# Reading a nanobody interface with an actinomycete transposase

The starting design was a nanobody (VHH) set against helices and an adjoining loop of a transposase from Actinomycetes, possibly just one domain of that protein.

Target sequence: MSIIMESMGKKRPRPRRSFTPEFKAEIVELCQRGDRTLRQVSQDFDLTETAVRDWVKQADLDAGARTDGLTSSERDELAQLRRENRRLREDVDILKRATAFFAKETR

Starting nanobody: QVQLVESGGGLVQPGRSLRLSCAASGYTLSHSSTAWYRQAPGKQRELVASIARDGSTDYADSVKGRFTISRDNGKNTVYLQMNSLKPEDTAVYYCNVPLFDYWGQGTQVTVSS

All structures and outcomes here were computed, and none was confirmed by experiment. Residues are numbered sequentially along each chain, without an antibody numbering scheme.

In the binder's CDR1, G26 and T28 made backbone hydrogen bonds with target loop residues T67 and A65, and H31 hydrogen-bonded to target D60. From CDR2, R53 reached target Q32. In CDR3, L99 and F100 rested on the helices around target V56, while Y102 hydrogen-bonded to target R66. Each step edited the best design so far, called the parent, and was compared with it.

## CDR1 and the CDR3 hydrophobic patch

Step 1 combined Y27T, S33P and Y102H. Binder Y27 had grazed target D60, A65 and R66, S33 had brushed target Q32 to G34, and Y102 had bonded to target R66. With these edits, the predicted complex appeared far less stable than the parent's. No reliable pose emerged to explain why.

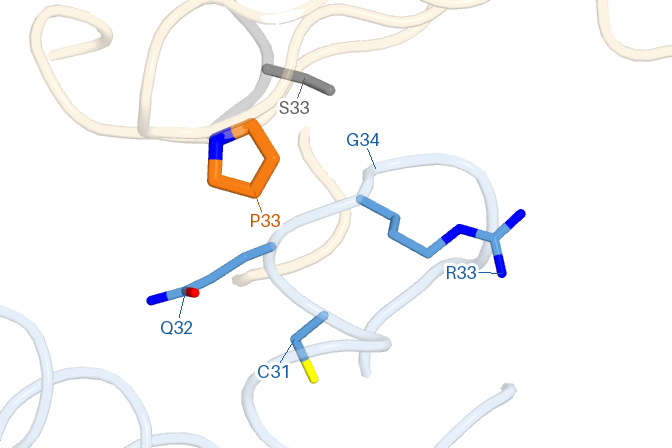
Binder edit S33P beside target C31, Q32, R33 and G34, with the old side chain gray, the new one orange and target residues blue. Dashes in these pictures mark polar contacts in a single prediction; a bond that most other predictions lack is treated as absent in the text.

Step 2 made Y27H, T28S and L99D. Beside the lightly engaged Y27, binder T28 had held target A65, while L99 had nestled among target C31, Q32, L38 and V56. The variant showed a loss in predicted affinity. Its placement was uncertain, but a charge in that largely nonpolar patch was a plausible cost.

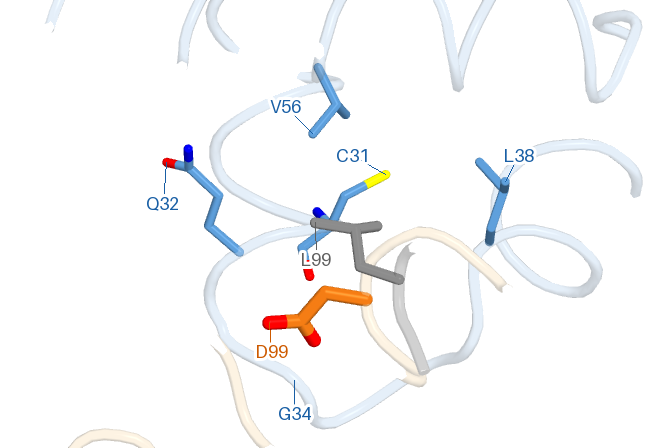
Binder edit L99D with target C31, Q32, G34, L38 and V56.

Step 3 paired Y27Q with S33R, replacing residues that had only skimmed the target. Predicted affinity was lower than the parent's. The new contacts could not be assigned, though the result suggested that lightly touching positions could still matter.

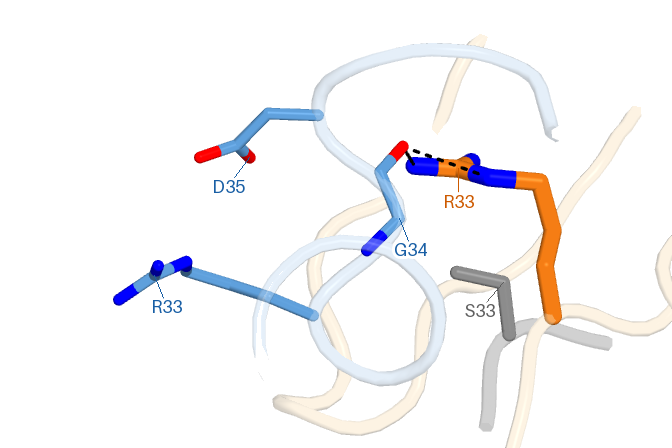
Binder edit S33R near target R33, G34 and D35.

Step 4 introduced T28P and L99F, at the backbone link to target A65 and the patch around target L38. Compared with the parent, this binder showed a large loss of predicted affinity. It had no dependable pose. Proline lacks a backbone NH and phenylalanine is bulkier than leucine, so either might have spoiled the fit.

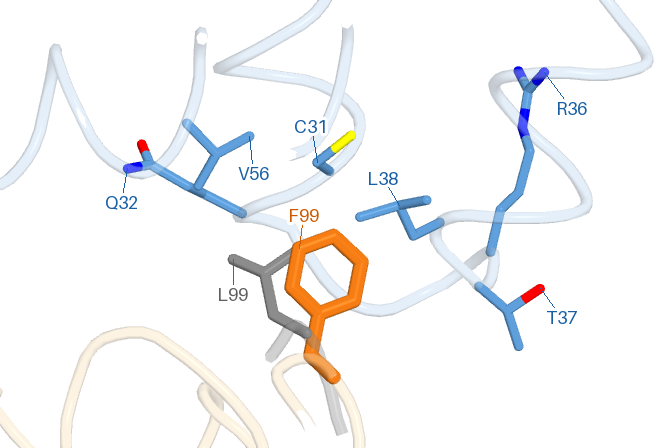
Binder edit L99F with target C31, Q32, R36, T37, L38 and V56.

## Contacts around target Q32 and R66

Step 5 tried S33H and Y102T, changing a faint contact near target G34 and the hydrogen bond to target R66. The modelled complex appeared about as stable as the parent's, and the parent was retained. H33 leaned on target G34, while T102 made no lasting contact. Binder R53 gained a salt bridge to target E29, but binder T28, R53 and F100 shed some contacts, so gains and losses may have cancelled.

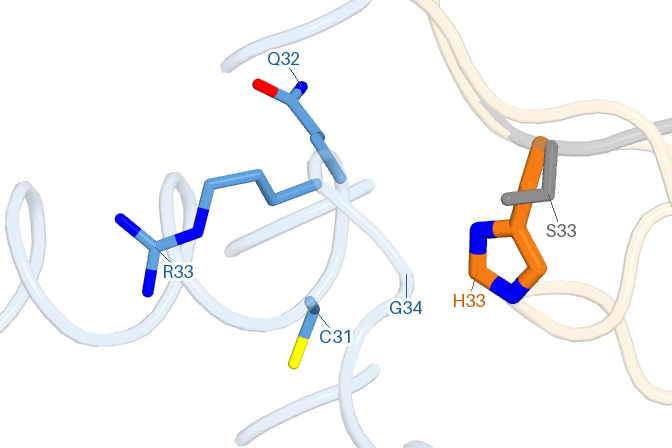
Binder edit S33H beside target C31, Q32, R33 and G34.

Step 6 made H31L and Y102E, where the old side chains had hydrogen-bonded to target D60 and R66, respectively. The prediction was a large loss in affinity, with no trustworthy pose. Leucine's inability to hydrogen-bond with the aspartate through its side chain may have contributed.

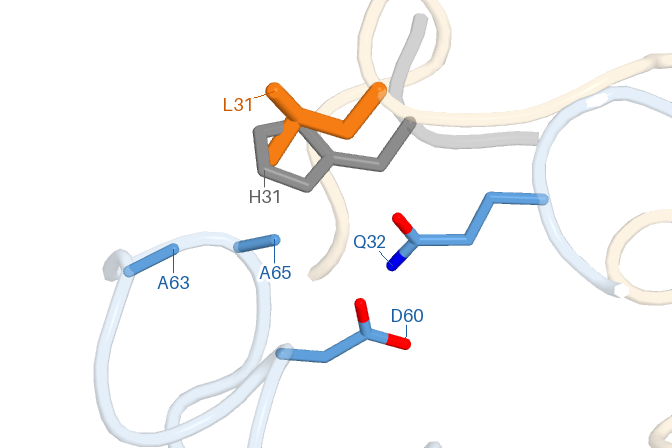
Binder edit H31L with target Q32, D60, A63 and A65.

Step 7 combined T28S, S32T and Y102F. Binder T28 had bonded to target A65, S32 had grazed target Q32, and Y102 had bonded to target R66. Predicted affinity was higher, and this variant became the parent. S28 kept the backbone pairing, T32 hydrogen-bonded to the backbone of target Q32, and F102 only brushed R66. Binder Y27 now bonded to target D60 and lay against R66, and binder R53 formed a salt bridge with target E29. These additions may have outweighed the lost bonds, though no single edit could be credited.

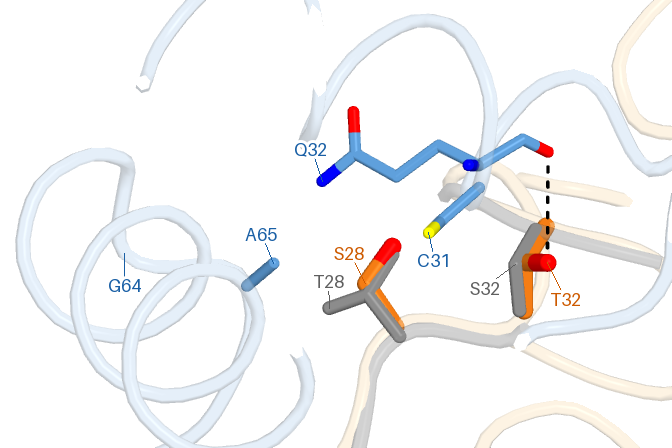
Binder edits T28S and S32T with target C31, Q32, G64 and A65.

## The helical face and the neighboring loop

Step 8 made Y27H, L99E and F100I. Binder Y27 had engaged target D60 and R66, L99 had filled the nonpolar patch, and F100 had covered target R53, V56 and K57. Relative to the parent, predicted affinity fell sharply. The pose was unresolved, but as in step 2, burying an acid at binder position 99 may have been costly.

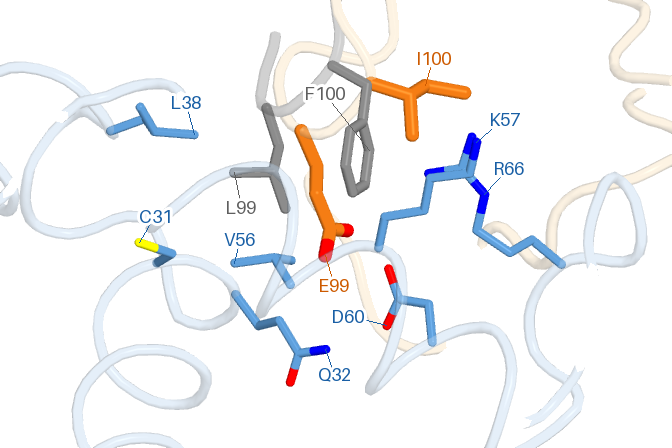
Binder edits F100I and L99E, laid onto the parent's pose, with target C31, Q32, L38, V56, K57, D60 and R66.

Step 9 paired S28R with R53P. Binder S28 had held target A65, and binder R53 had bridged to target E29 while resting on Q32. The computed complex appeared less stable than the parent's. R28 preserved the A65 contacts, whereas P53 scarcely reached target Q32 and R33, making the missing salt bridge a likely cause.

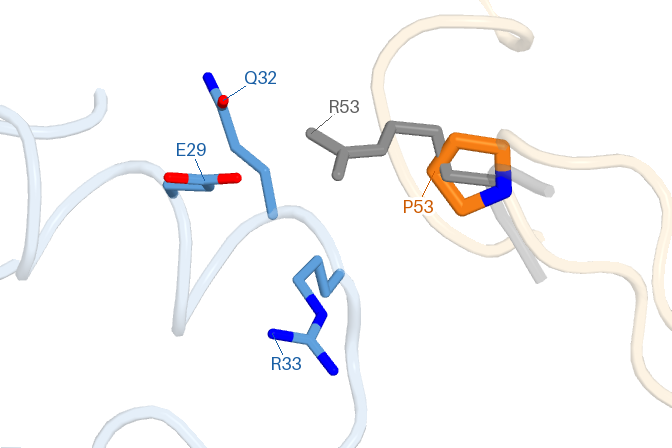
Binder edit R53P near target E29, Q32 and R33.

Step 10 introduced Y27K and R53S, replacing the tyrosine against target D60 and R66 and the arginine paired with target E29. The variant suffered a large loss in predicted affinity and could not be placed reliably. Serine cannot form a salt bridge, and lysine may have been repelled by target R66.

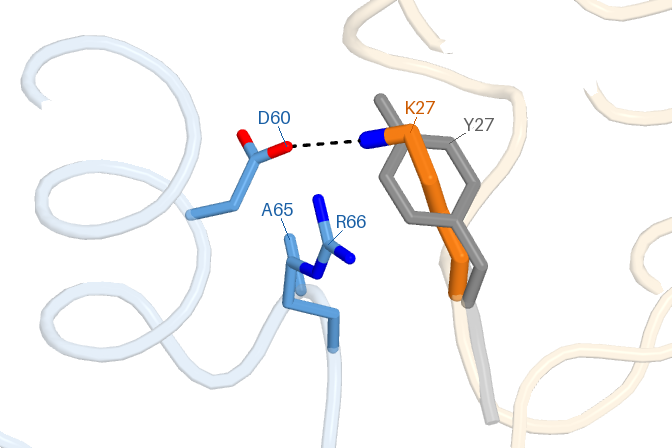
Binder edit Y27K with target D60, A65 and R66.

Step 11 tried S28P and F100W, at the backbone bond to target A65 and the ring lying on target R53, V56 and K57. Expected affinity was lower than the parent's. P28 touched A65 without bonding, and W100 left target R53 but hydrogen-bonded to D60. Binder H31 gained a bond to target Q32, yet G26 lost its bond to target T67, Y27 its packing on target R66, and L99 its packing on target L38. The binder had probably shifted in its seat.

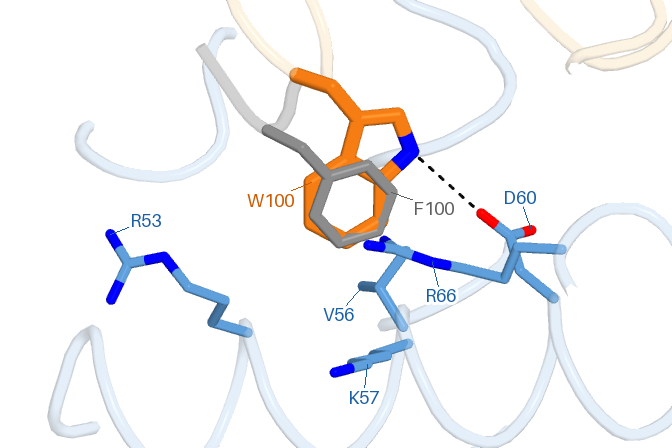
Binder edit F100W with target R53, V56, K57, D60 and R66.

## CDR1 and CDR2 along the polar surface

Step 12 made G26R and H31R. Binder G26 had offered only its backbone bond to target T67, and in this parent H31 simply rested on target A65. Compared with the parent, the variant gained predicted affinity, and both edits were carried forward. R26 kept the backbone bond, added hydrogen bonds to T67 and lay against target D68. R31 kept A65 and formed a salt bridge with target D60, which lost its bond to binder Y27. Long, positive side chains plausibly suited this acidic stretch.

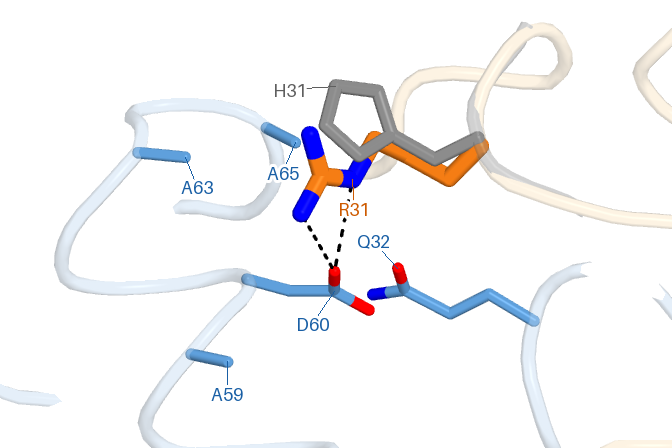
Binder edit H31R with target Q32, A59, D60, A63 and A65.

Step 13 combined R31H and R53K, replacing the binder's salt-bridge partners for target D60 and E29. The modelled complex appeared far less stable than the parent's. H31 retained only target A65, K53 grazed target Q32, and binder T32 lost its hold on Q32. Losing these bridges probably mattered, and lysine, despite its charge, did not reproduce arginine's contact.

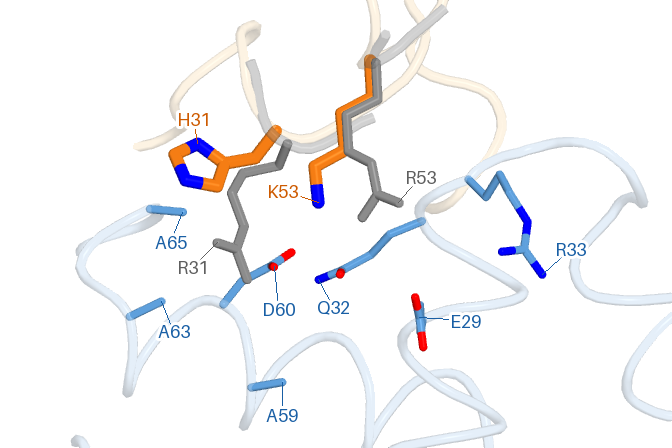
Binder edits R31H and R53K with target E29, Q32, R33, A59, D60, A63 and A65.

Step 14 made Y27L and R53T, where the old residues had met target R66 and E29, respectively. The result was a large loss in predicted affinity. L27 still lay against R66, but T53 only skimmed target Q32 and R33. Binder R31 lost its packing on target D60, and T32 released target Q32. As in step 13, the CDR2 arginine may have been steadying nearby contacts.

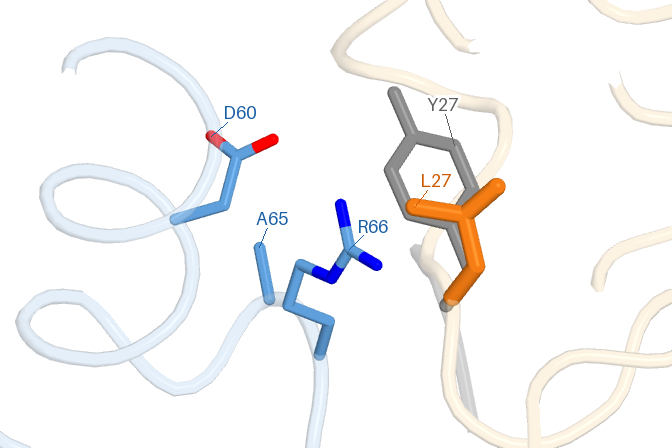
Binder edit Y27L beside target D60, A65 and R66.

Step 15 introduced R26G, R31Y and F100L. The arginines had engaged target T67, D68, D60 and A65, and F100 had covered the helix around target V56. Computed affinity was far lower than the parent's. G26 kept only the backbone bond, Y31 met target A63 and A65 without a salt bridge, and L100 hardly reached the target. New packing of binder Y27 on A65 apparently could not compensate.

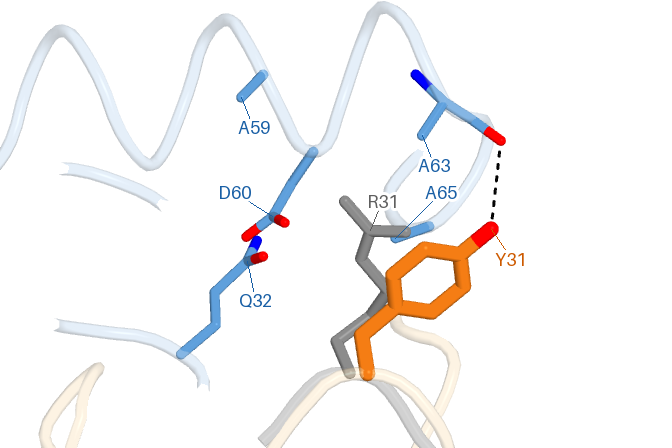
Binder edit R31Y with target Q32, A59, D60, A63 and A65.

## Beside target Q32 and the A65 loop

Step 16 made T32S and F102Y, restoring starting residues. Binder T32 had bonded to and rested on target Q32, while F102 had brushed target R66. Against the parent, predicted affinity rose, and this variant became the new parent. S32 made little contact, but Y102 regained its hydrogen bond to R66. That hydroxyl may have been worth more than the threonine's contacts, although the edits were not tested separately.

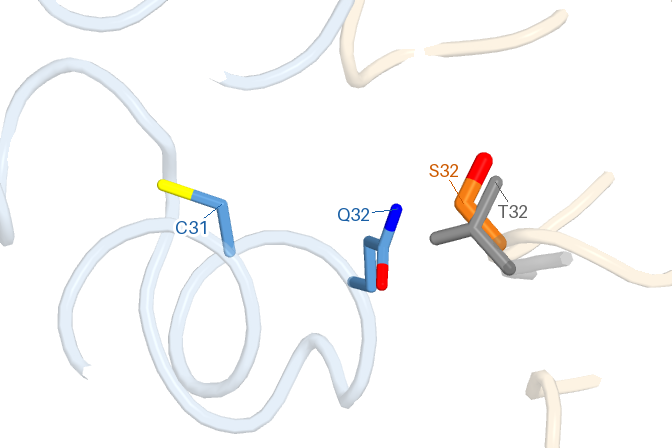
Binder edit T32S beside target C31 and Q32.

Step 17 paired Y27T with S28P, replacing the ring against target R66 and the serine bonded to target A65. The predicted complex appeared less stable than the parent's. T27 made no lasting contact, P28 touched target D60, A65 and R66 without bonding, and binder R26 lost its hydrogen bonds to target T67. As in step 11, proline probably disturbed the backbone pairing.

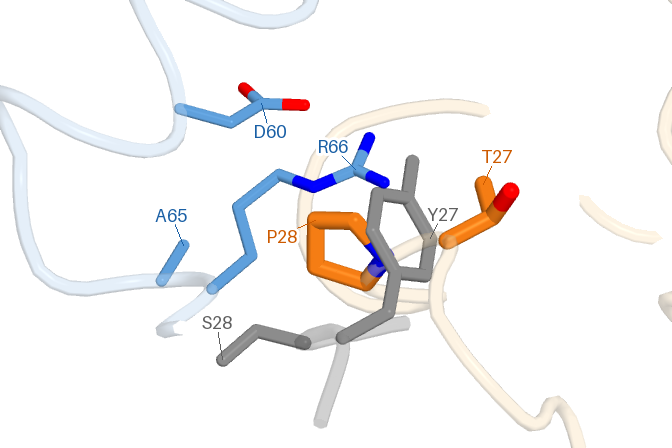
Binder edits S28P and Y27T with target D60, A65 and R66.

## What the target wanted from a binder

The best design came from step 16 and was predicted to bind far better than the start. Its net edits were G26R, T28S and H31R.

Best design: QVQLVESGGGLVQPGRSLRLSCAASRYSLSRSSTAWYRQAPGKQRELVASIARDGSTDYADSVKGRFTISRDNGKNTVYLQMNSLKPEDTAVYYCNVPLFDYWGQGTQVTVSS

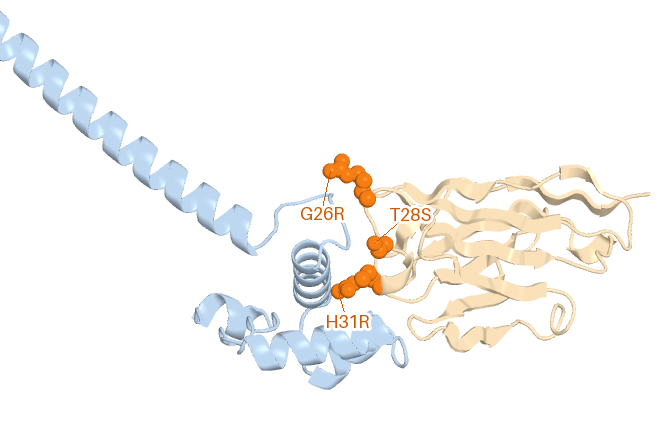
The whole final complex, with the target pale blue, the binder pale orange and the side chains changed by G26R, T28S and H31R as orange spheres.

The predictions favored arginines facing the target's acidic sites: binder R31 at D60, binder R53 at E29, and binder R26 along T67 and D68. They also favored backbone pairing between CDR1 and target A65 and T67, with serine or threonine at binder position 28. In CDR3, the preferred residues were leucine at 99, phenylalanine at 100 and, less decisively, tyrosine at 102. Binder Y27 supplied an aromatic ring against target R66.

The predictions argued against proline at binder position 28, acidic or bulkier residues at 99, and replacing binder Y27, R53 or F100. Every step changed several residues together, so these preferences remained inferences from combinations of edits.